# Shaping an antibody Fv against ribosomal protein bS6

The site on bS6, a protein of the bacterial small ribosomal subunit, poses a problem of mixed chemistry. Its strands and neighboring loops and helices present hydrophobic side chains among acidic and basic ones. A binder has to cover the greasy patches without stranding a charge or a hydrogen-bonding group.

Target sequence, from a member of the Terrabacteria group: MTKYEILYIIRPNIEEEAKKALVERFDSILTDNGAANLESKDWETRKLAYEIQDFREGIYHIVTLEAATDSEALSEFDRLAKINGDILRHMITKVEA

Starting Fv: VH: QVQLVQSGAEVKKPGSSVKVSCKASGGSIISHAISWVRQAPGQGLEWMGWIFTYLALLNYAQKFQGRVIITADESSNTAYMELNSLKSEDTAVYYCAKGLTEKEGGVPFYDLGVLGIWGQGTMVTVSS VL: DIVLTQTPLSLPVSLGDQASISCRSSQSLVDSNGYSFLHWYLQKPGQSPKLLIYKVSNRASGVPDRFSGSGSGTDFTLKISRVEAEDLGVYFCSQGSIFFDITFGAGTKLELK

This is the structural model for those sequences.
């Protein structure tokens, strides 16, 4: 099992209930595809260095998880995040030492 | 495959500004984190800040807050570092460096704190 | 900012020696604010620094297996099993992430006796 961290940026004008649903959906995508020990939290709302899709701020959300190197958790997250209109950008990092 | 080529050496007077360029080839500047690091003669390495355009992130080291401006231009594939109000202690070689990026199973992985590729350095001399 | 203390600052060796360089962080690289990891760079005379080891123990592409990194907590070590002439230069430890500003140790000069 390898530890990973995902940072993703949510559009700032999302309604609170829609944001909750988005986060829960993407947490479920990870766990349904083999992720374990998932911790999911908002990091902060930040002014963007430049506009993304005409937004000047974004909600930065962070998820840490563990998954086998051959699991589909990260690839399925990457695929679905790319097509979701409420997720502006995402980044995946290996946290293992 | 990504290479970073920096602008040439500069000689500046105290109180002036310098703007160093860092052009990427073999990849897009906006899809990588670009750090600026300086090294005074005979001294160690000092991180100044970084820009990651893809995530719209920009961060400056506390020491340089208010004097440094880091930017990136997608059309020229070039990052810039501008240092204002130059002093003699700003005499140094200035490097740009790219954060480490790897692909596994078609998924990109980013390690922003790991400086995987460095430019050749730009000597900036501040003297009267 | 996390302070990294390297020892020794100068390490004279003969070719073929084993060399060991220590890096100690002023605080844990994991806290309630996030994570960071310890990395190593080599700067040969007249050259830019080059990544050697990242995230404690991972060798960068093209780095020979005579280089190894280890450590945990606040104490980290770079070892060279058999020093070659191309290994001479200044070694820097470093840490940083999206959560922690990048900092460097003062450097260890690996030089011939």
């Amino acid at each position: 099992m390898t530890k990973y961290e995902i940072l993703y940026i949510i559009r700032p004008n999302i309604e609170e209930e829609a944001k909750k649903a988005l986060v829960e959906r993407f947490d479920s995508i990870l766990t349904d595809n083999g992720a374990a020990n998932l911790e999911s939290k908002d990091w902060e709302t930040r002014k963007l260095a430049y506009e993304i899709q005409d937004f000047r701020e974004g909600i930065y959300h962070i998820v840490t998880l563990e998954a086998a190197t051959d699991s589909e958790a990260l690839s399925e997250f990457d695929r679905l995040a790319k097509i979701n209109g409420d997720i502006l950008r995402h980044m995946i990092t290996k946290v293992e030492a | 495959q990504v290479q970073l080529v920096q602008s040439g050496a500069e000689v500046k007077k105290p109180g002036s500004s310098v703007k160093v360029s860092c052009k990427a080839s073999g990849g897009s500047i906006i899809s990588h984190a670009i750090s600026w690091v300086r090294q005074a003669p005979g001294q160690g390495l000092e991180w100044m800040g970084w820009i990651f355009t893809y995530l719209a992130l920009l961060n400056y080291a506390q020491k340089f807050q208010g004097r440094v401006i880091i930017t990136a231009d997608e059309s020229s594939n070039t990052a810039y570092m501008e240092l204002n109000s130059l002093k003699s202690e700003d005499t140094a070689v200035y490097y740009c460096a790219k954060g480490l990026t790897e692909k596994e199973g078609g998924v990109p992985f980013y390690d922003l704190g790991v400086l995987g590729i460095w430019g050749q350095g730009t000597m900036v001399t501040v003297s009267s | 900012d996390i302070v990294l203390t390297q020892t020794p600052l100068s390490l004279p060796v003969s070719l073929g020696d084993q060399a060991s360089i220590s890096c100690r962080s002023s605080q844990s690289l994991v806290d309630s604010n996030g994570y960071s990891f310890l990395h190593w760079y080599l700067q040969k005379p007249g050259q830019s620094p080059k990544l050697l080891i990242y995230k404690v123990s991972n060798r960068a592409s093209g780095v020979p297996d005579r280089f190894s990194g280890s450590g945990s907590g606040t104490d980290f070590t770079l070892k060279i099993s058999r020093v070659e002439a191309e290994d001479l230069g200044v070694y820097f430890c470093s840490q940083g992430s999206i959560f922690f500003d990048i900092t460097f140790g003062a450097g260890t000069k690996l030089e011939l006796k």

Nothing here is measured: every structure and every effect on binding is a prediction. HC and LC mark residues of the antibody's heavy and light chains, numbered sequentially along each, and unmarked residues in contacts belong to the target. Each mutant is compared with the template, the best design up to that point.

## HC p.Phe109Tyr and p.Asp111Tyr

In CDR-H3, HC Phe109 rests against the target's Tyr4, Leu74, Ile92 and Lys94, while HC Asp111 only grazes Thr93 and Lys94. The double mutant is predicted to bind more tightly and becomes the template.

HC Tyr109 keeps the old contacts except Leu74, and HC Tyr111 now packs against Thr93 and Lys94. A ring can lie along the hydrocarbon stem of a lysine, which may explain the gain, but neither mutation can be credited alone.

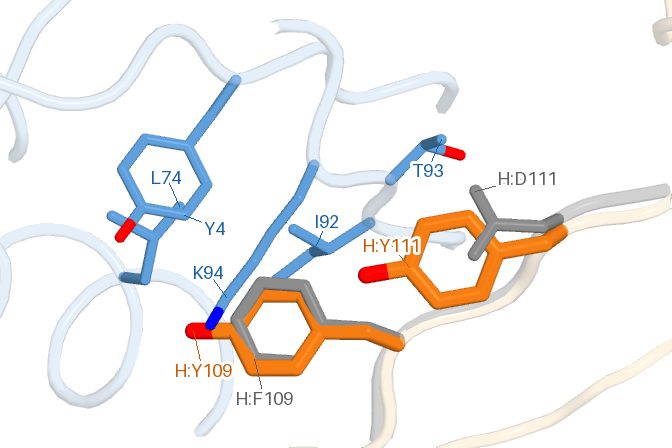
HC p.Phe109Tyr and p.Asp111Tyr beside Tyr4, Leu74, Ile92, Thr93 and Lys94, with old side chains gray, new ones orange and target residues blue. Dashes in these pictures mark polar contacts in a single prediction; a bond that most other predictions lack is treated as absent in the text.

## HC p.Tyr110Arg and p.Tyr111Phe

HC Tyr110 packs against Met91 and hydrogen-bonds through its backbone to Ile92 and Thr93; HC Tyr111 lies on Thr93 and Lys94. Replacing both is predicted to be harmless, without benefit, so the template stays.

The pose shifts. HC Arg110 sits near the like charge of Lys41, HC Phe111 has no stable partner, and HC Glu104 loses its salt bridge to Lys94. New CDR-H2 packing on Met91, Tyr50 and Trp43 may compensate.

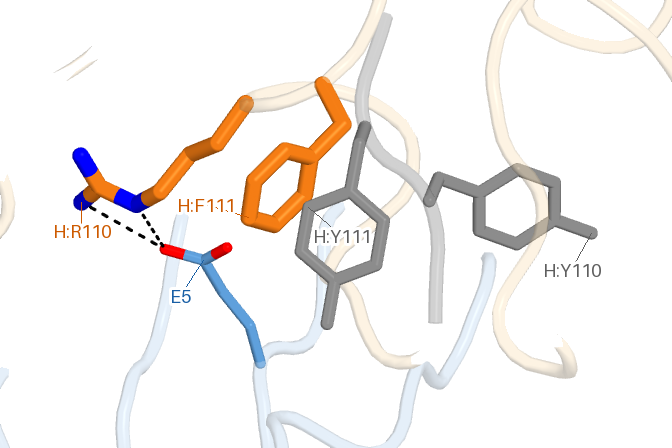
HC p.Tyr110Arg and p.Tyr111Phe with target Glu5, the old binder superposed on the new pose.

## HC p.Glu104Ser and p.Tyr109Arg

HC Glu104 forms a salt bridge with Lys94, and HC Tyr109 contacts Tyr4, Ile92 and Lys94. By the model, this mutant is about as likely to bind as the template, which is retained.

In a shifted pose, HC Ser104 hydrogen-bonds to Lys94 and HC Arg109 lies against Lys94 and Glu96. The backbone bond from HC Tyr110 to Ile92 disappears while CDR-H2 gains contacts, suggesting an even trade.

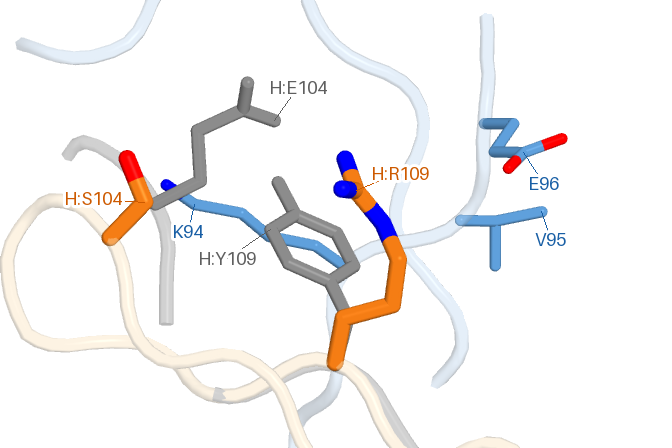
HC p.Glu104Ser and p.Tyr109Arg with Lys94, Val95 and Glu96, the old binder overlaid on the new pose.

## LC p.Tyr35Val and p.Ile98Arg

LC Tyr35 in CDR-L1 touches Val95, and LC Ile98 in CDR-L3 touches Trp43. The calculation strongly disfavors this pair, and it is dropped.

LC Val35 contacts Val95 and Glu96, while LC Arg98 reaches Leu7 and forms a salt bridge with Glu5. However, HC Leu55 loses Leu7, LC Phe37 loses Val95 and LC Phe99 loses Glu5. The arginine may crowd its neighbors, although the valine could share the blame.

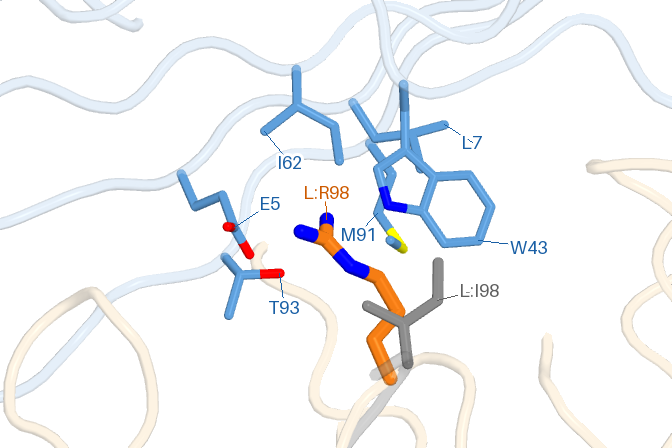
LC p.Ile98Arg among Glu5, Leu7, Trp43, Ile62, Met91 and Thr93.

## HC p.Leu112Tyr and LC p.Ser32His

HC Leu112 packs against Met91, whereas LC Ser32 scarcely reaches Lys41. Together the mutations are predicted to be very harmful, and neither is kept.

HC Tyr112 still meets Met91, and LC His32 hydrogen-bonds to Glu5. Yet HC Leu55, LC Phe37 and LC Phe99 lose the same contacts as in the previous mutant. Added bulk from either mutation may disturb the existing fit, at a cost that new contacts do not repay.

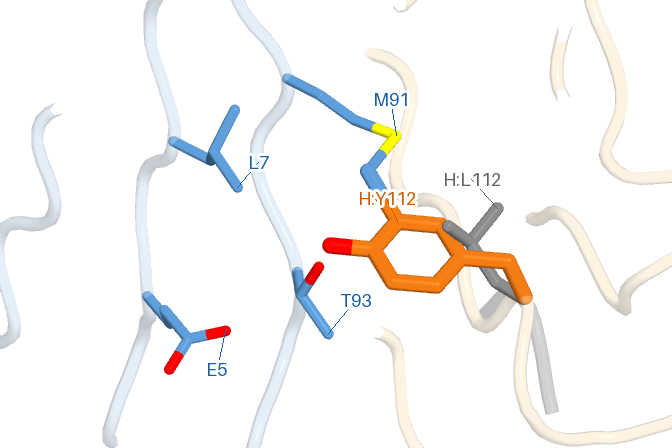
HC p.Leu112Tyr with Glu5, Leu7, Met91 and Thr93.

## LC p.Phe99Glu

The ring of LC Phe99, in CDR-L3, lies against Glu5, Trp43 and Ile62. With glutamate here, the Fv is predicted to bind more weakly, so the template is unchanged.

LC Glu99 retains only Trp43. The likely difficulty is that a carboxylate gives up packing and offers nothing to the similarly charged Glu5.

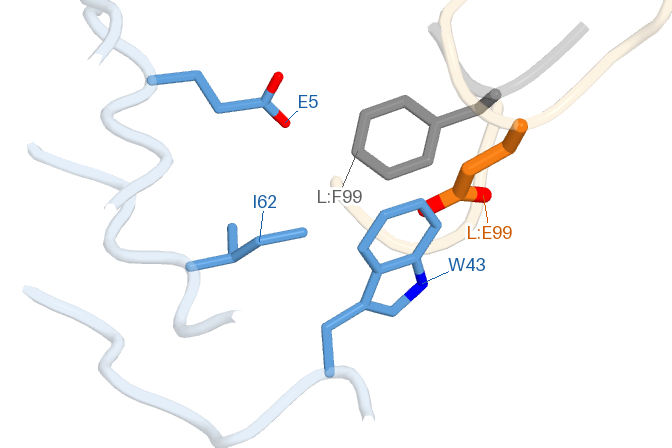
LC p.Phe99Glu near Glu5, Trp43 and Ile62.

## LC p.Phe99His

Histidine now replaces the same LC Phe99, with its contacts to Glu5, Trp43 and Ile62. This mutant is favored by the calculation and takes over as the template.

LC His99 gives up Trp43 and Ile62 but packs against Glu5 and hydrogen-bonds to it. Unlike phenylalanine or a charged glutamate, an imidazole can donate a hydrogen bond to a carboxylate. That match appears to matter more here than hydrophobic coverage.

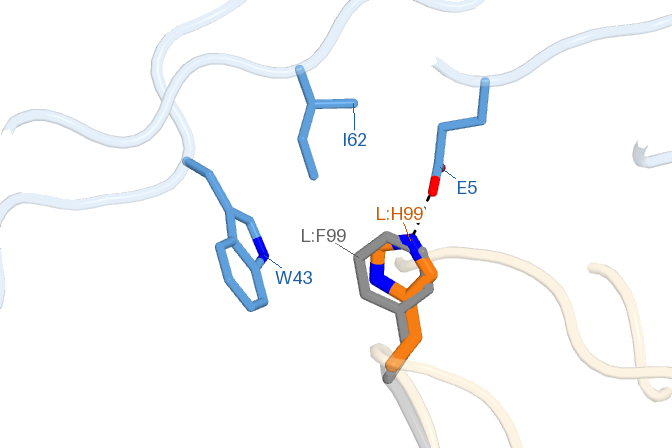
LC p.Phe99His near Glu5, Trp43 and Ile62.

## HC p.Leu55Val and LC p.Ile98Asp

HC Leu55, in CDR-H2, covers Leu7, Ile9 and Met91, with a backbone hydrogen bond to Tyr60; LC Ile98 touches Trp43. The mutant is less likely to bind, by the model, and is set aside.

The shorter HC Val55 keeps Met91 and Tyr60 but loses Leu7 and Ile9. LC Asp98 hydrogen-bonds to Thr93 but lies close to Glu5, and HC Ala56 loses its backbone bond to Ala49. Poorer filling and charge repulsion are both plausible causes.

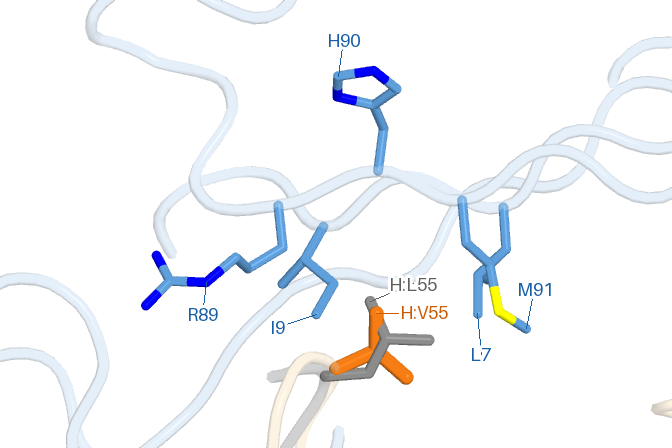
HC p.Leu55Val with Leu7, Ile9, Arg89, His90 and Met91.

## LC p.Phe37Ile

LC Phe37, in CDR-L1, leans on Val95. Isoleucine makes no appreciable difference to predicted binding, and the template keeps phenylalanine.

LC Ile37 merely brushes Lys94 and Val95, and HC Ile51 loses contact with Tyr50. The ring's packing on Val95 seems to contribute little.

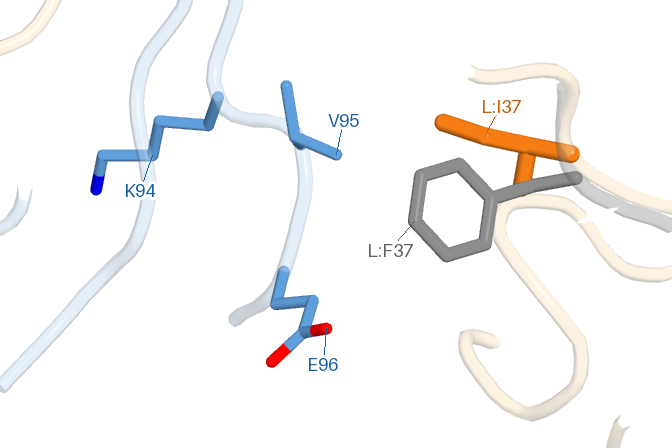
LC p.Phe37Ile beside Lys94, Val95 and Glu96.

## HC p.Leu55Met

This mutation returns to HC Leu55, which sits on Leu7, Ile9 and Met91 and bonds to Tyr60. Methionine is predicted to be helpful, and the mutant becomes the template.

HC Met55 preserves those contacts and adds Arg89 and His90. Nearby, HC Phe52 gains Met91, HC Ala56 trades packing on Ile52 for a backbone bond to Tyr60, and HC Asn59 hydrogen-bonds to Arg46. A longer, flexible chain probably fills this patch better than branched leucine or valine.

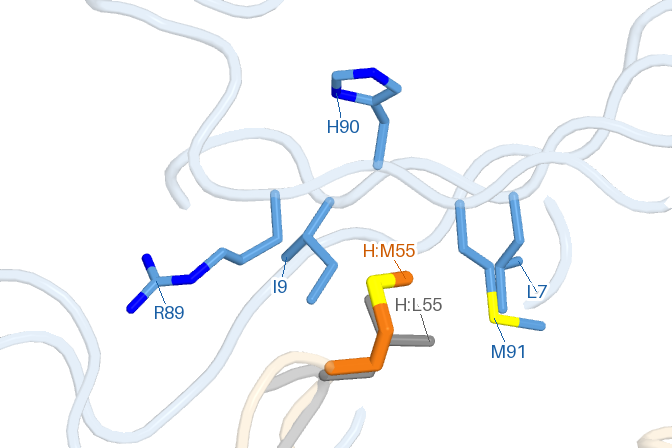
HC p.Leu55Met with Leu7, Ile9, Arg89, His90 and Met91.

## HC p.Gly106Arg and LC p.Phe37Met

HC Gly106, in CDR-H3, lies just within reach of Asp78, and LC Phe37 contacts Val95. Weaker binding is predicted for the pair, which is not carried forward.

HC Arg106 hydrogen-bonds to the Thr69 backbone, and LC Met37 finds no lasting contact. HC Val107 leaves Asp78, and LC His99 no longer packs on Glu5. Replacing glycine may strain the loop, but the two effects cannot be separated.

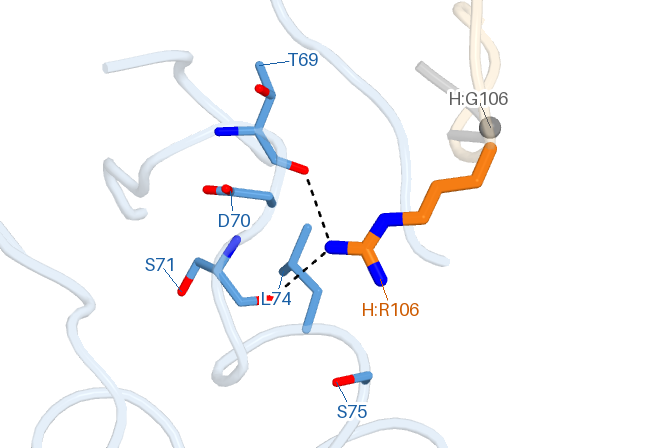
HC p.Gly106Arg with Thr69, Asp70, Ser71, Leu74 and Ser75, the old binder superposed on the new pose.

## HC p.Asn59Gln

HC Asn59, in CDR-H2, hydrogen-bonds to Arg46. The calculation neither favors nor disfavors the longer amide, and the template stands.

HC Gln59 makes no consistent target contact. The bond is apparently dispensable, perhaps because water can satisfy the same groups.

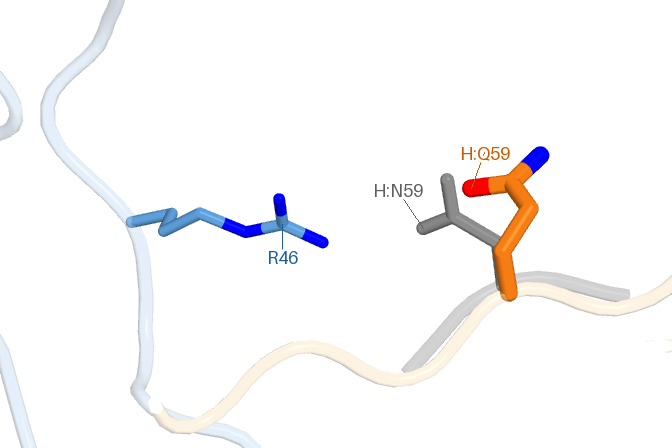
HC p.Asn59Gln with target Arg46.

## LC p.Tyr35Leu

LC Tyr35 rests on Val95. The leucine mutant is predicted to bind about as tightly as the template and is not adopted.

LC Leu35 keeps Val95 and adds Lys3, while the bond from HC Asn59 to Arg46 lapses. An aromatic ring does not seem necessary here.

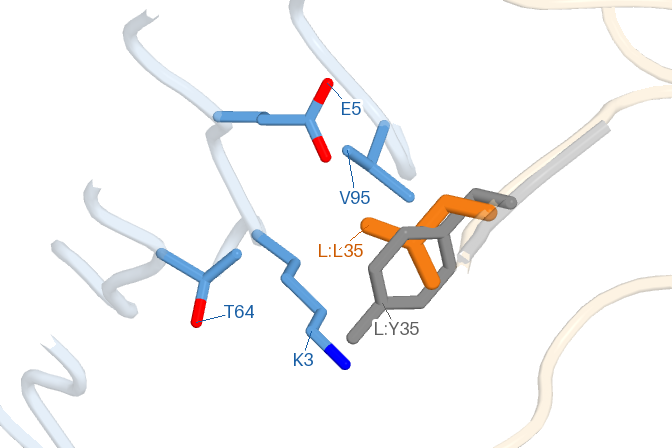
LC p.Tyr35Leu among Lys3, Glu5, Thr64 and Val95.

## HC p.Val107Asn and p.Tyr111Thr

HC Val107 packs against helical Ser75 and Asp78, and HC Tyr111 against Thr93 and Lys94. By the model, this mutant is far less likely to bind, and the template remains.

HC Asn107 has no steady partner, HC Thr111 only skims its two, and LC His99 loses its packing on Glu5. Weakening two CDR-H3 contact points together probably outweighs a few gains elsewhere, though each mutation's share is unknown.

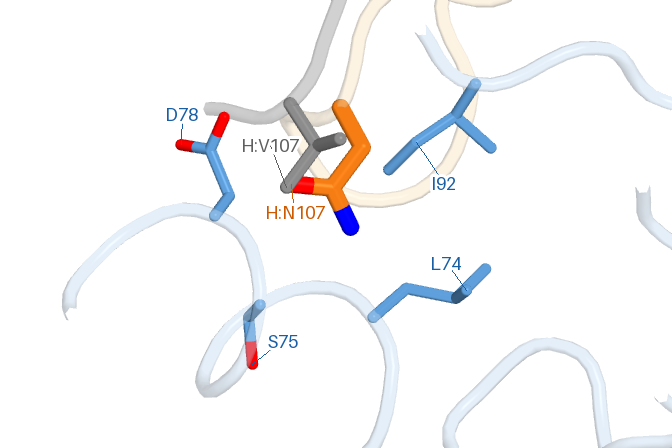
HC p.Val107Asn with Leu74, Ser75, Asp78 and Ile92.

## HC p.Leu58Met and LC p.Phe37Leu

HC Leu58, in CDR-H2, touches Ala49, and LC Phe37 touches Val95. The combination is predicted to be neutral, leaving the template as it is.

HC Met58 makes only glancing contact with Arg46 and Ala49, as does LC Leu37 with Val95, and HC Asn59 loses Arg46. These interactions seem to carry little weight.

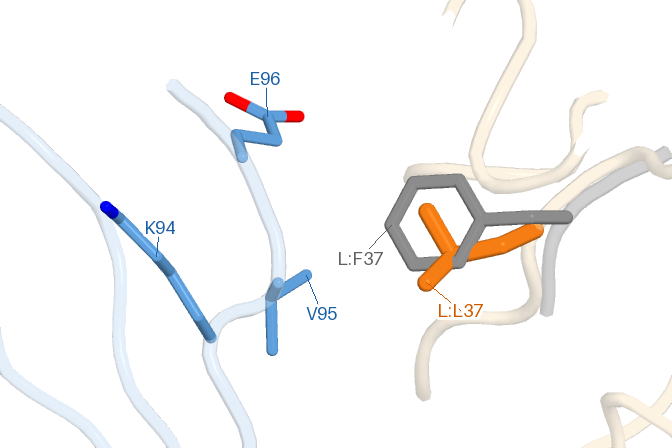
HC p.Leu58Met's partner mutation, LC p.Phe37Leu, beside Lys94, Val95 and Glu96.

## The resulting Fv

The best design carries HC p.Leu55Met, p.Phe109Tyr and p.Asp111Tyr with LC p.Phe99His. It is predicted to bind far more tightly than the starting Fv, and its interface is modelled with confidence.

Final Fv: VH: QVQLVQSGAEVKKPGSSVKVSCKASGGSIISHAISWVRQAPGQGLEWMGWIFTYMALLNYAQKFQGRVIITADESSNTAYMELNSLKSEDTAVYYCAKGLTEKEGGVPYYYLGVLGIWGQGTMVTVSS VL: DIVLTQTPLSLPVSLGDQASISCRSSQSLVDSNGYSFLHWYLQKPGQSPKLLIYKVSNRASGVPDRFSGSGSGTDFTLKISRVEAEDLGVYFCSQGSIHFDITFGAGTKLELK

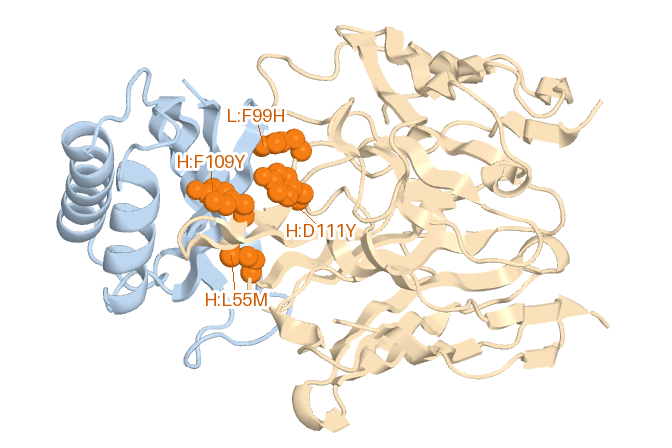
The whole final complex, with the target pale blue, the binder pale orange and side chains that differ from the start as orange spheres.

## What bS6 asks of a binder

The predictions favor a long, flexible hydrophobic side chain at HC 55, covering Leu7, Ile9 and Met91. At LC 99 they favor histidine, a hydrogen-bond donor for Glu5. Along the strand from Ile92 to Lys94 they favor tyrosines at HC 109 and 111, as a pair, with HC Val107 retained against the helix. Backbone hydrogen bonds from HC 54 to 56 and HC 110 complete the modelled core.

HC 58 and 59 and LC 35 and 37 tolerate some substitutions, with no predicted gain. The calculations argue against acidic residues near Glu5 and against replacing HC Val107 and Tyr111 together with small polar residues. They also disfavor the combinations that add bulk at LC 98, LC 32, HC 112 or HC 106. In each of those, a new salt bridge or hydrogen bond comes with a loss of established packing.